The starting design is a nanobody that rests against several strands and neighbouring loops of its target, a cytosolic fatty-acid binding protein domain-containing protein from Cyclophyllidea. All structures here are predicted, and every verdict on binding comes from scoring those models, not from measurement.

Target: MDGFLGTWKMVSSEGFDQVMIRLGVDYLTRKTGNAIKPVIKIERHPDLPDTFTLQTINTFRSTLVQFKLGEPFLETTVDGRKVKTVITLEKSEHGGSWILRQCQVGDKVADIERRLVGSNEMHVVRSQ

Starting nanobody: EVQLVESGGGLVQAGGSLRLSCVASGISSGLGLIAWYRQPPGNERDWVATILRGFTFYADSVKGRFTVSRDNAKNTLYLQMNSLEPEDTATYYCWDFRHAIWGQGTLVTVSS

Structure prediction before any mutation:
Amino acid sequence: MDGFLGTWKMVSSEGFDQVMIRLGVDYLTRKTGNAIKPVIKIERHPDLPDTFTLQTINTFRSTLVQFKLGEPFLETTVDGRKVKTVITLEKSEHGGSWILRQCQVGDKVADIERRLVGSNEMHVVRSQ
Amino acid sequence: EVQLVESGGGLVQAGGSLRLSCVASGISSGLGLIAWYRQPPGNERDWVATILRGFTFYADSVKGRFTVSRDNAKNTLYLQMNSLEPEDTATYYCWDFRHAIWGQGTLVTVSS
């Protein structure tokens, strides 16, 4: 987790169109909204051992989850879905870069991969 | 279709060991995110451990006593349970996160 701690700019994102449609974001705003990169903050909880926070801040909404790696928890997503979520850390098969993975299980299963790019940037891919 | 089948449960004395198996069928060999849960008699299912590829995570109550391992050739997950206590008595289940399915469970009884 140490490498993921900090404040990150999301320089690329994929697979979030359906989430934005459910939030009522129109087509033109979705295209320009994807170009307005959210800030992602990952911090160690100051009081609880092995506990972290993941905060996403964008023009429309801010979300925060508190988690321990590998331990499932209940999450309300930014678009209001109630899901069973687990966040894990894994190493990529192809070059040893780390992936922070968030799996959300509701009516459908969504998988969010987060990879560090450069010194303060993050690539985020959502698949469903 | 995806199926999970647990086995290896039984009666064991406190301080003993058991090894549970979870055989998966119908799952592609991609990213496997699977957890072990247990349901003590009259209680809800509690999380025990999670495995993603080769990365493992454990509940505090089993840390140091339980070990999850994987045999990719047999598409099988194992739960090695050592230093068993009566509080470990439960029906043990596999859960596949991506397919949102449970196995049928295998009963472990730890007698004092």

Residues are numbered sequentially along each chain, without an antibody scheme. The binder's CDR2 runs from the target's L69–G70 loop across to the acidic E90 and E93. Its CDR1 and CDR3 reach a hydrophobic patch around target V86, while framework W47 covers target G70, E71 and P72. This design is the first template, the one a mutant must beat to take its place.

## Positions 55, 57 and 97

Q: What happens with F55->W/F57->Q/F97->M, across CDR2 and CDR3?

A: The mutant is predicted to bind more weakly. In the template, F55 meets target E90, K91 and W98, F57 covers target L69, G70 and T88, and F97 touches target P72, V86 and V105. With these rings replaced, the model finds no reliable placement, and no single substitution can be blamed.

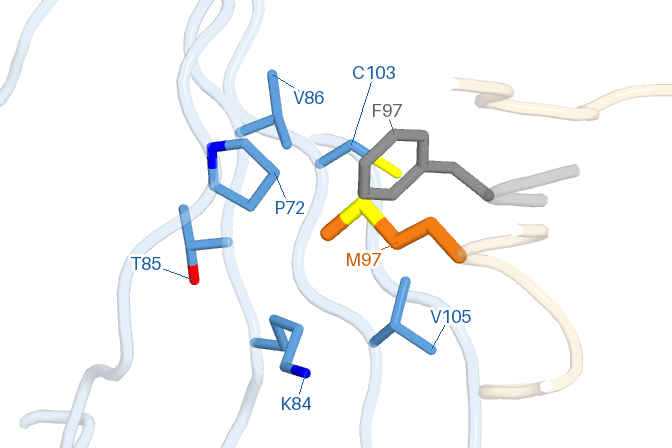
F97->M beside target P72, V86 and V105, with the old side chain gray, the new one orange and target residues blue. These views use one predicted model apiece and draw its polar contacts as dashes; the discussion ignores those that don't recur across predictions.

## Aspartate at 53

Q: How does R53->D in CDR2 fare?

A: It comes out far behind in the prediction. Binder R53 forms salt bridges with target E90 and E93. Aspartate would face those acids with their own charge, which probably explains why no convincing complex emerges.

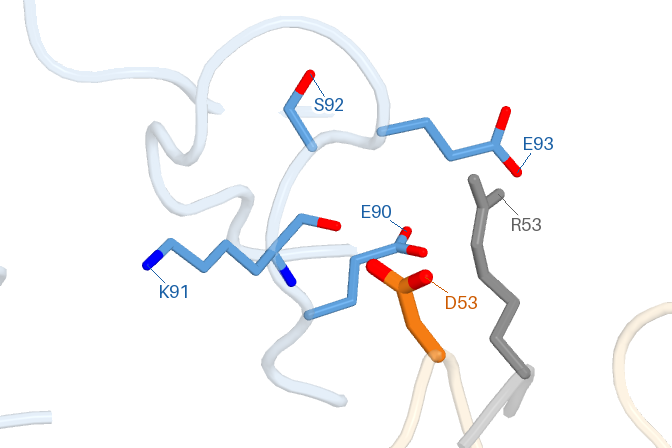
R53->D laid onto the template's pose, near target E90 and E93.

## Aspartate at 50

Q: And T50->D, at the start of CDR2?

A: Much weaker binding is predicted. Binder T50 sits against target G70 and hydrogen-bonds to its backbone. The mutant's pose is uncertain, but a charge is plausibly costly to bury in so close a fit.

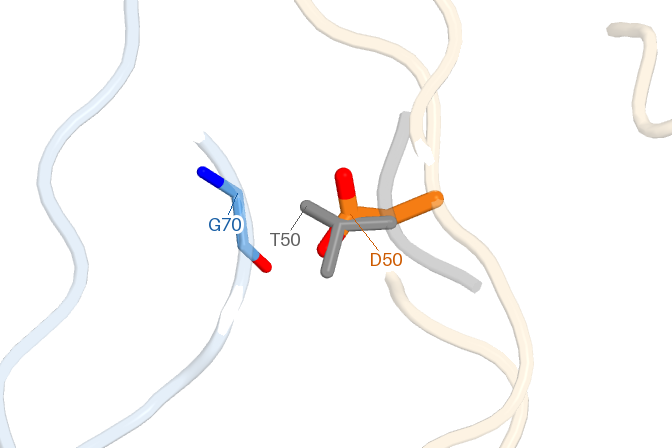
T50->D laid onto the template's pose, beside target G70.

## Tryptophan at 100

Q: What does A100->W do in CDR3?

A: This mutant falls behind in the prediction. Binder A100 only grazes target V105. Tryptophan offers more surface but may not have room, though without a dependable pose that remains a guess.

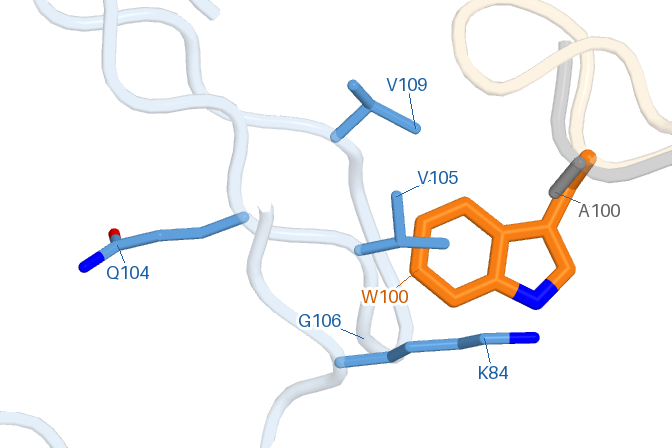
A100->W laid onto the template's pose, near target K84, V105 and V109.

## Lysine at 53

Q: Does R53->K in CDR2 make a difference?

A: It is predicted to bind more tightly and becomes the template. Lysine lies against target E90 and keeps that salt bridge. It gives up target E93, and binder F55 loses touch with target K91, but arginine's close approach to the positive target R101 also goes. Keeping the attraction with less repulsion may account for the gain.

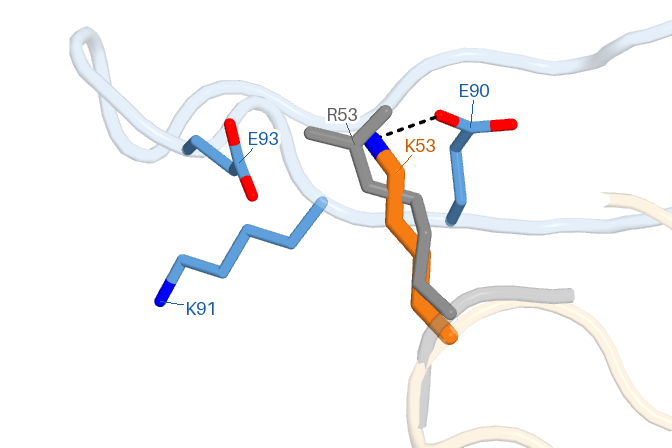
R53->K with target E90, K91 and E93.

## Positions 28, 33 and 53

Q: Where does S28->N/L33->Y/K53->V, in CDR1 and CDR2, land?

A: It lands far behind in the prediction, with no settled pose. Binder S28 has no lasting target contact, L33 rests on target V86 and C103, and K53 pairs with target E90. Extra bulk at 33 and lost charge at 53 are both suspects.

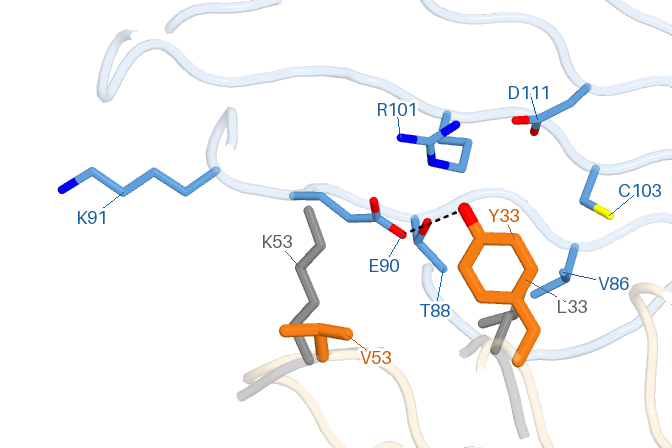
L33->Y/K53->V among target V86, E90 and C103.

## Positions 52, 53 and 97

Q: What about L52->V/K53->L/F97->L, in CDR2 and CDR3?

A: The mutant is expected to bind much more weakly and cannot be placed reliably. In the template, L52 and K53 both touch target E90, and F97 covers target P72 and V86. The substitutions shorten one side chain, remove a charge and drop a ring, and their effects cannot be separated here.

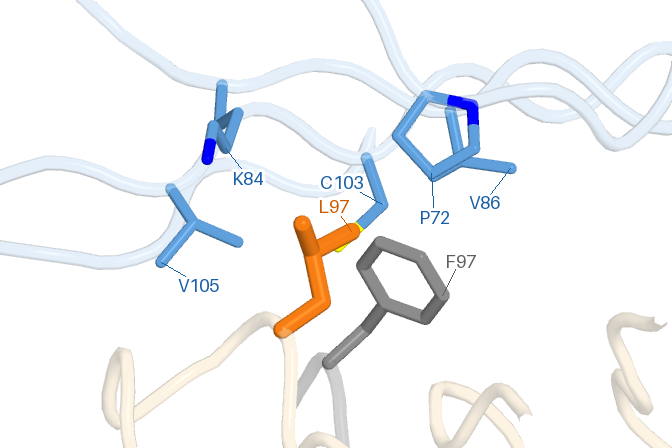
F97->L near target P72, V86 and V105.

## Tyrosine at 33

Q: What does L33->Y in CDR1 do alone?

A: The prediction puts it far behind, without a trustworthy pose. Binder L33 fits against target V86 and C103, where a larger ring with a polar tip probably does not. This substitution could by itself explain the earlier loss with S28->N/L33->Y/K53->V, though it does not clear the others.

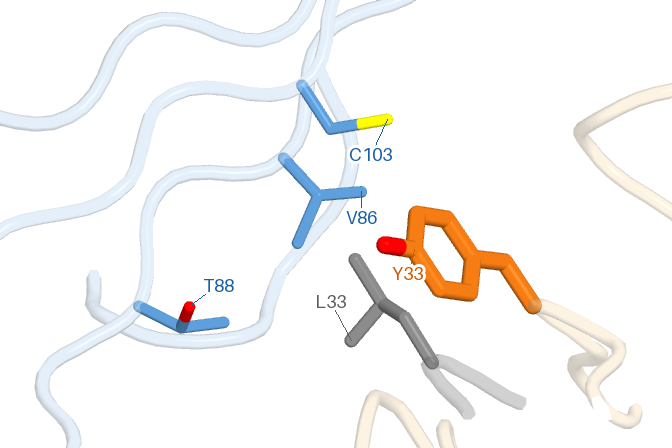
L33->Y beside target V86, T88 and C103.

## Positions 57, 95 and 98

Q: How does F57->M/W95->Q/R98->M, in CDR2 and CDR3, compare?

A: Predicted binding is much weaker. The template's F57 covers target L69, G70 and T88, its W95 touches target V105, and its R98 now sits near the like charge of target R101. Lost aromatic packing may outweigh any relief from repulsion, but no clear pose is available to check.

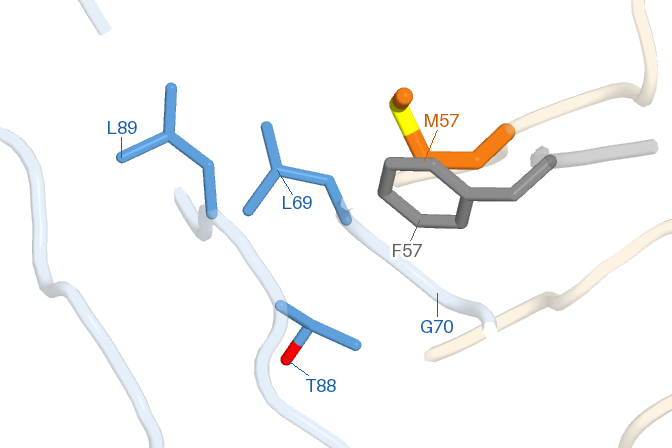
F57->M with target L69, G70, T88 and L89.

## Tyrosine at 97

Q: What follows from F97->Y in CDR3?

A: The mutant is predicted to bind more weakly. The ring keeps target V86 but trades target P72 for C103. The added hydroxyl may be awkward on this nonpolar patch, nudging the ring off the proline.

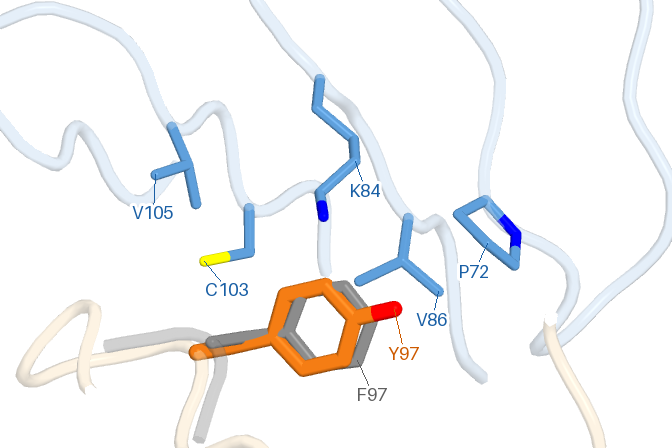
F97->Y among target P72, V86 and C103.

## Leucine at 97

Q: And F97->L at the same position?

A: It comes out behind in the prediction. Leucine keeps target P72 and reaches V105 but leaves V86, and the whole binder shifts. Its K53 swaps target E90 for D111, while its T50 and L52 lose their packing on target G70 and E90. Binder W95 gains target K84, but binder D60 approaches the like-charged target D50. Phenylalanine seems best shaped to span the patch and hold the pose.

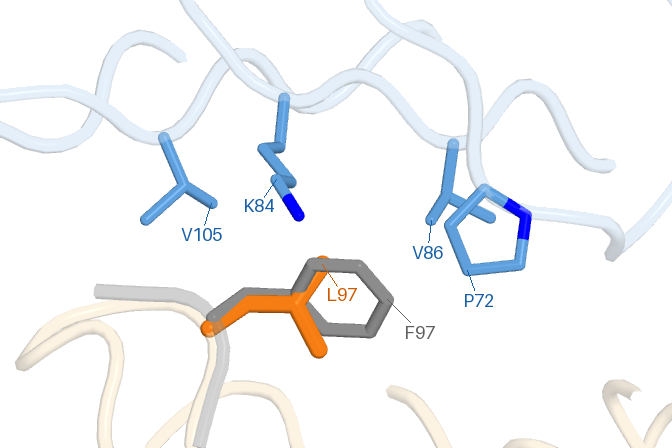
F97->L near target P72, V86 and V105, with the old binder laid onto the new pose.

## Tyrosine at 53

Q: What is the effect of K53->Y in CDR2?

A: Much weaker binding is expected, and the placement becomes uncertain. Tyrosine cannot replace the salt bridge from binder K53 to target E90. Every mutant lacking a positive charge here has fared badly, suggesting that the charge matters.

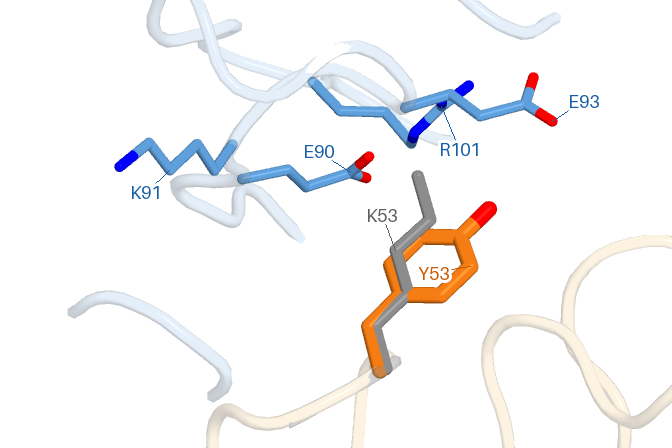
K53->Y near target E90, E93 and R101.

## Valine at 52

Q: How does L52->V in CDR2 do by itself?

A: It comes out far ahead in the prediction and is the new template, now carrying V52 and K53. Valine touches target T88 as well as E90. Binder F55 regains target K91, and binder W95 meets target K84, so the shorter side chain may let the surfaces settle together. The earlier loss with L52->V/K53->L/F97->L therefore probably came from the other substitutions.

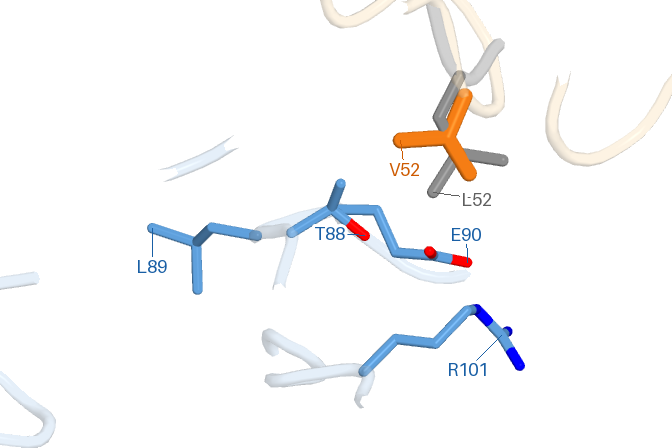
L52->V against target T88, L89 and E90.

## Leucine at 55

Q: What does F55->L in CDR2 bring?

A: Weaker binding is predicted. Binder F55 spans target E90, K91 and W98, whereas leucine reaches only W98. Binder V52 also loses target E90, and binder F97 loses target V105. The broad ring appears to steady packing beyond its own site.

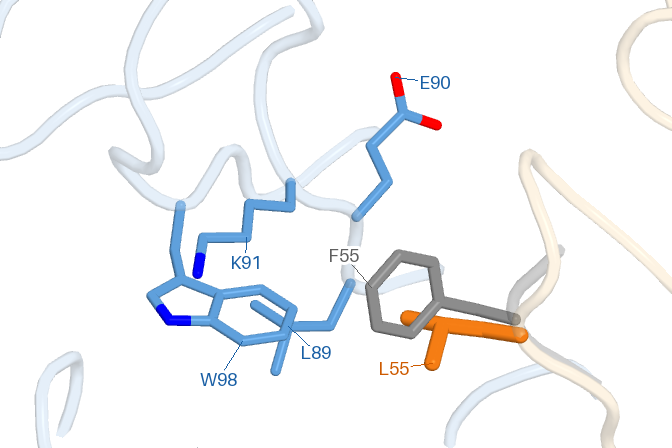
F55->L with target E90, K91 and W98.

## Positions 33, 52 and 55

Q: How does L33->E/V52->G/F55->Y, in CDR1 and CDR2, turn out?

A: It trails far behind in the prediction and yields no credible pose. Glutamate puts a charge where leucine met target V86 and C103, glycine removes the side chain touching target T88 and E90, and tyrosine adds a hydroxyl to the ring by target W98. Any of these could contribute.

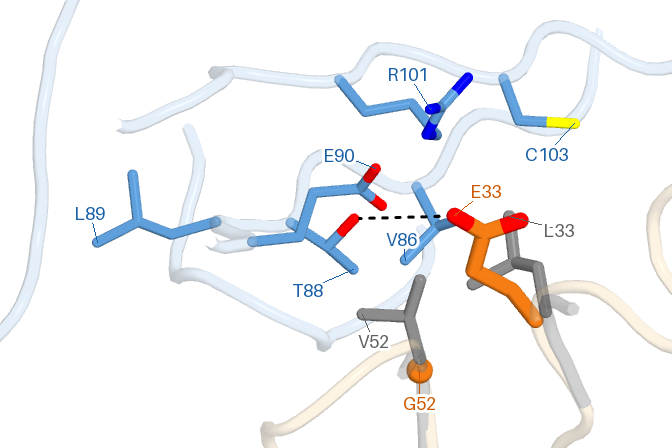
L33->E/V52->G near target V86, T88, E90 and C103.

## Positions 54, 57 and 98

Q: What comes of G54->E/F57->Y/R98->K, in CDR2 and CDR3?

A: The mutant is predicted to bind more tightly, and all its substitutions are carried forward. Binder Y57 keeps the packing on target L69, G70 and T88, and adds a hydrogen bond to the backbone of target L89. Binder K98 forms a salt bridge with target D111, though it remains near target R101. Binder K53 gains a hydrogen bond to the backbone of target K91 and clears target R101, which it was close to in this template. Binder E54, like the glycine, makes no stable contact. The new polar bonds plausibly help, but no substitution is tested alone.

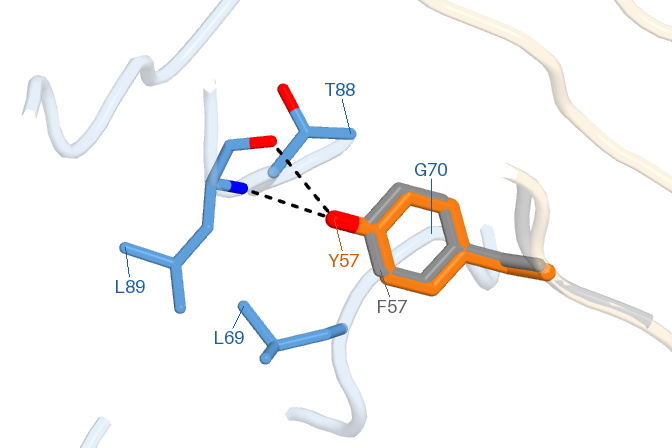
F57->Y beside target L69, G70, T88 and L89.

## What this target wants

The best design carries L52->V/R53->K/G54->E/F57->Y/R98->K. Its interface is modelled with confidence, and it is predicted to bind much more tightly than the start.

Its sequence: EVQLVESGGGLVQAGGSLRLSCVASGISSGLGLIAWYRQPPGNERDWVATIVKEFTYYADSVKGRFTVSRDNAKNTLYLQMNSLEPEDTATYYCWDFKHAIWGQGTLVTVSS

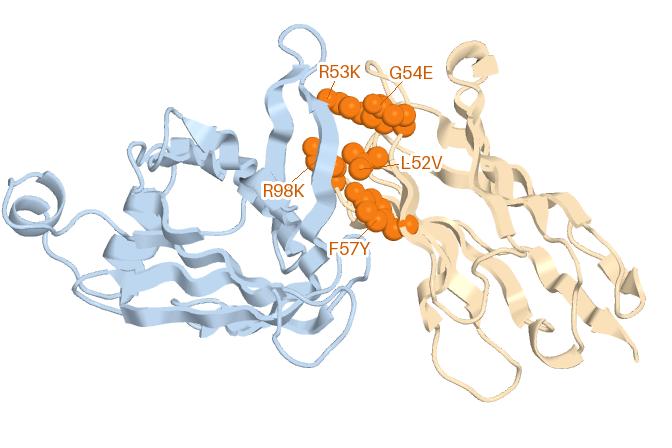
The whole final complex, with the target pale blue, the binder pale orange and side chains that differ from the start as orange spheres.

In CDR2, the predictions favor threonine at 50 against target G70, a compact valine at 52 against target T88 and E90, and a positive charge at 53, preferably lysine, paired with target E90. They favor phenylalanine at 55 beside target W98 and a ring at 57, where tyrosine can also reach the backbone of target L89.

On the target's patch of P72, V86, C103 and V105, they favor binder L33 and F97. Binder W47, W95 and K98 complete the modelled interface, the lysine pairing with target D111, though none is varied alone.

The predictions argue against aspartate at binder position 50, losing the positive charge at 53, tyrosine at 33 or 97, tryptophan at 100, and leucine in place of the rings at 55 and 97.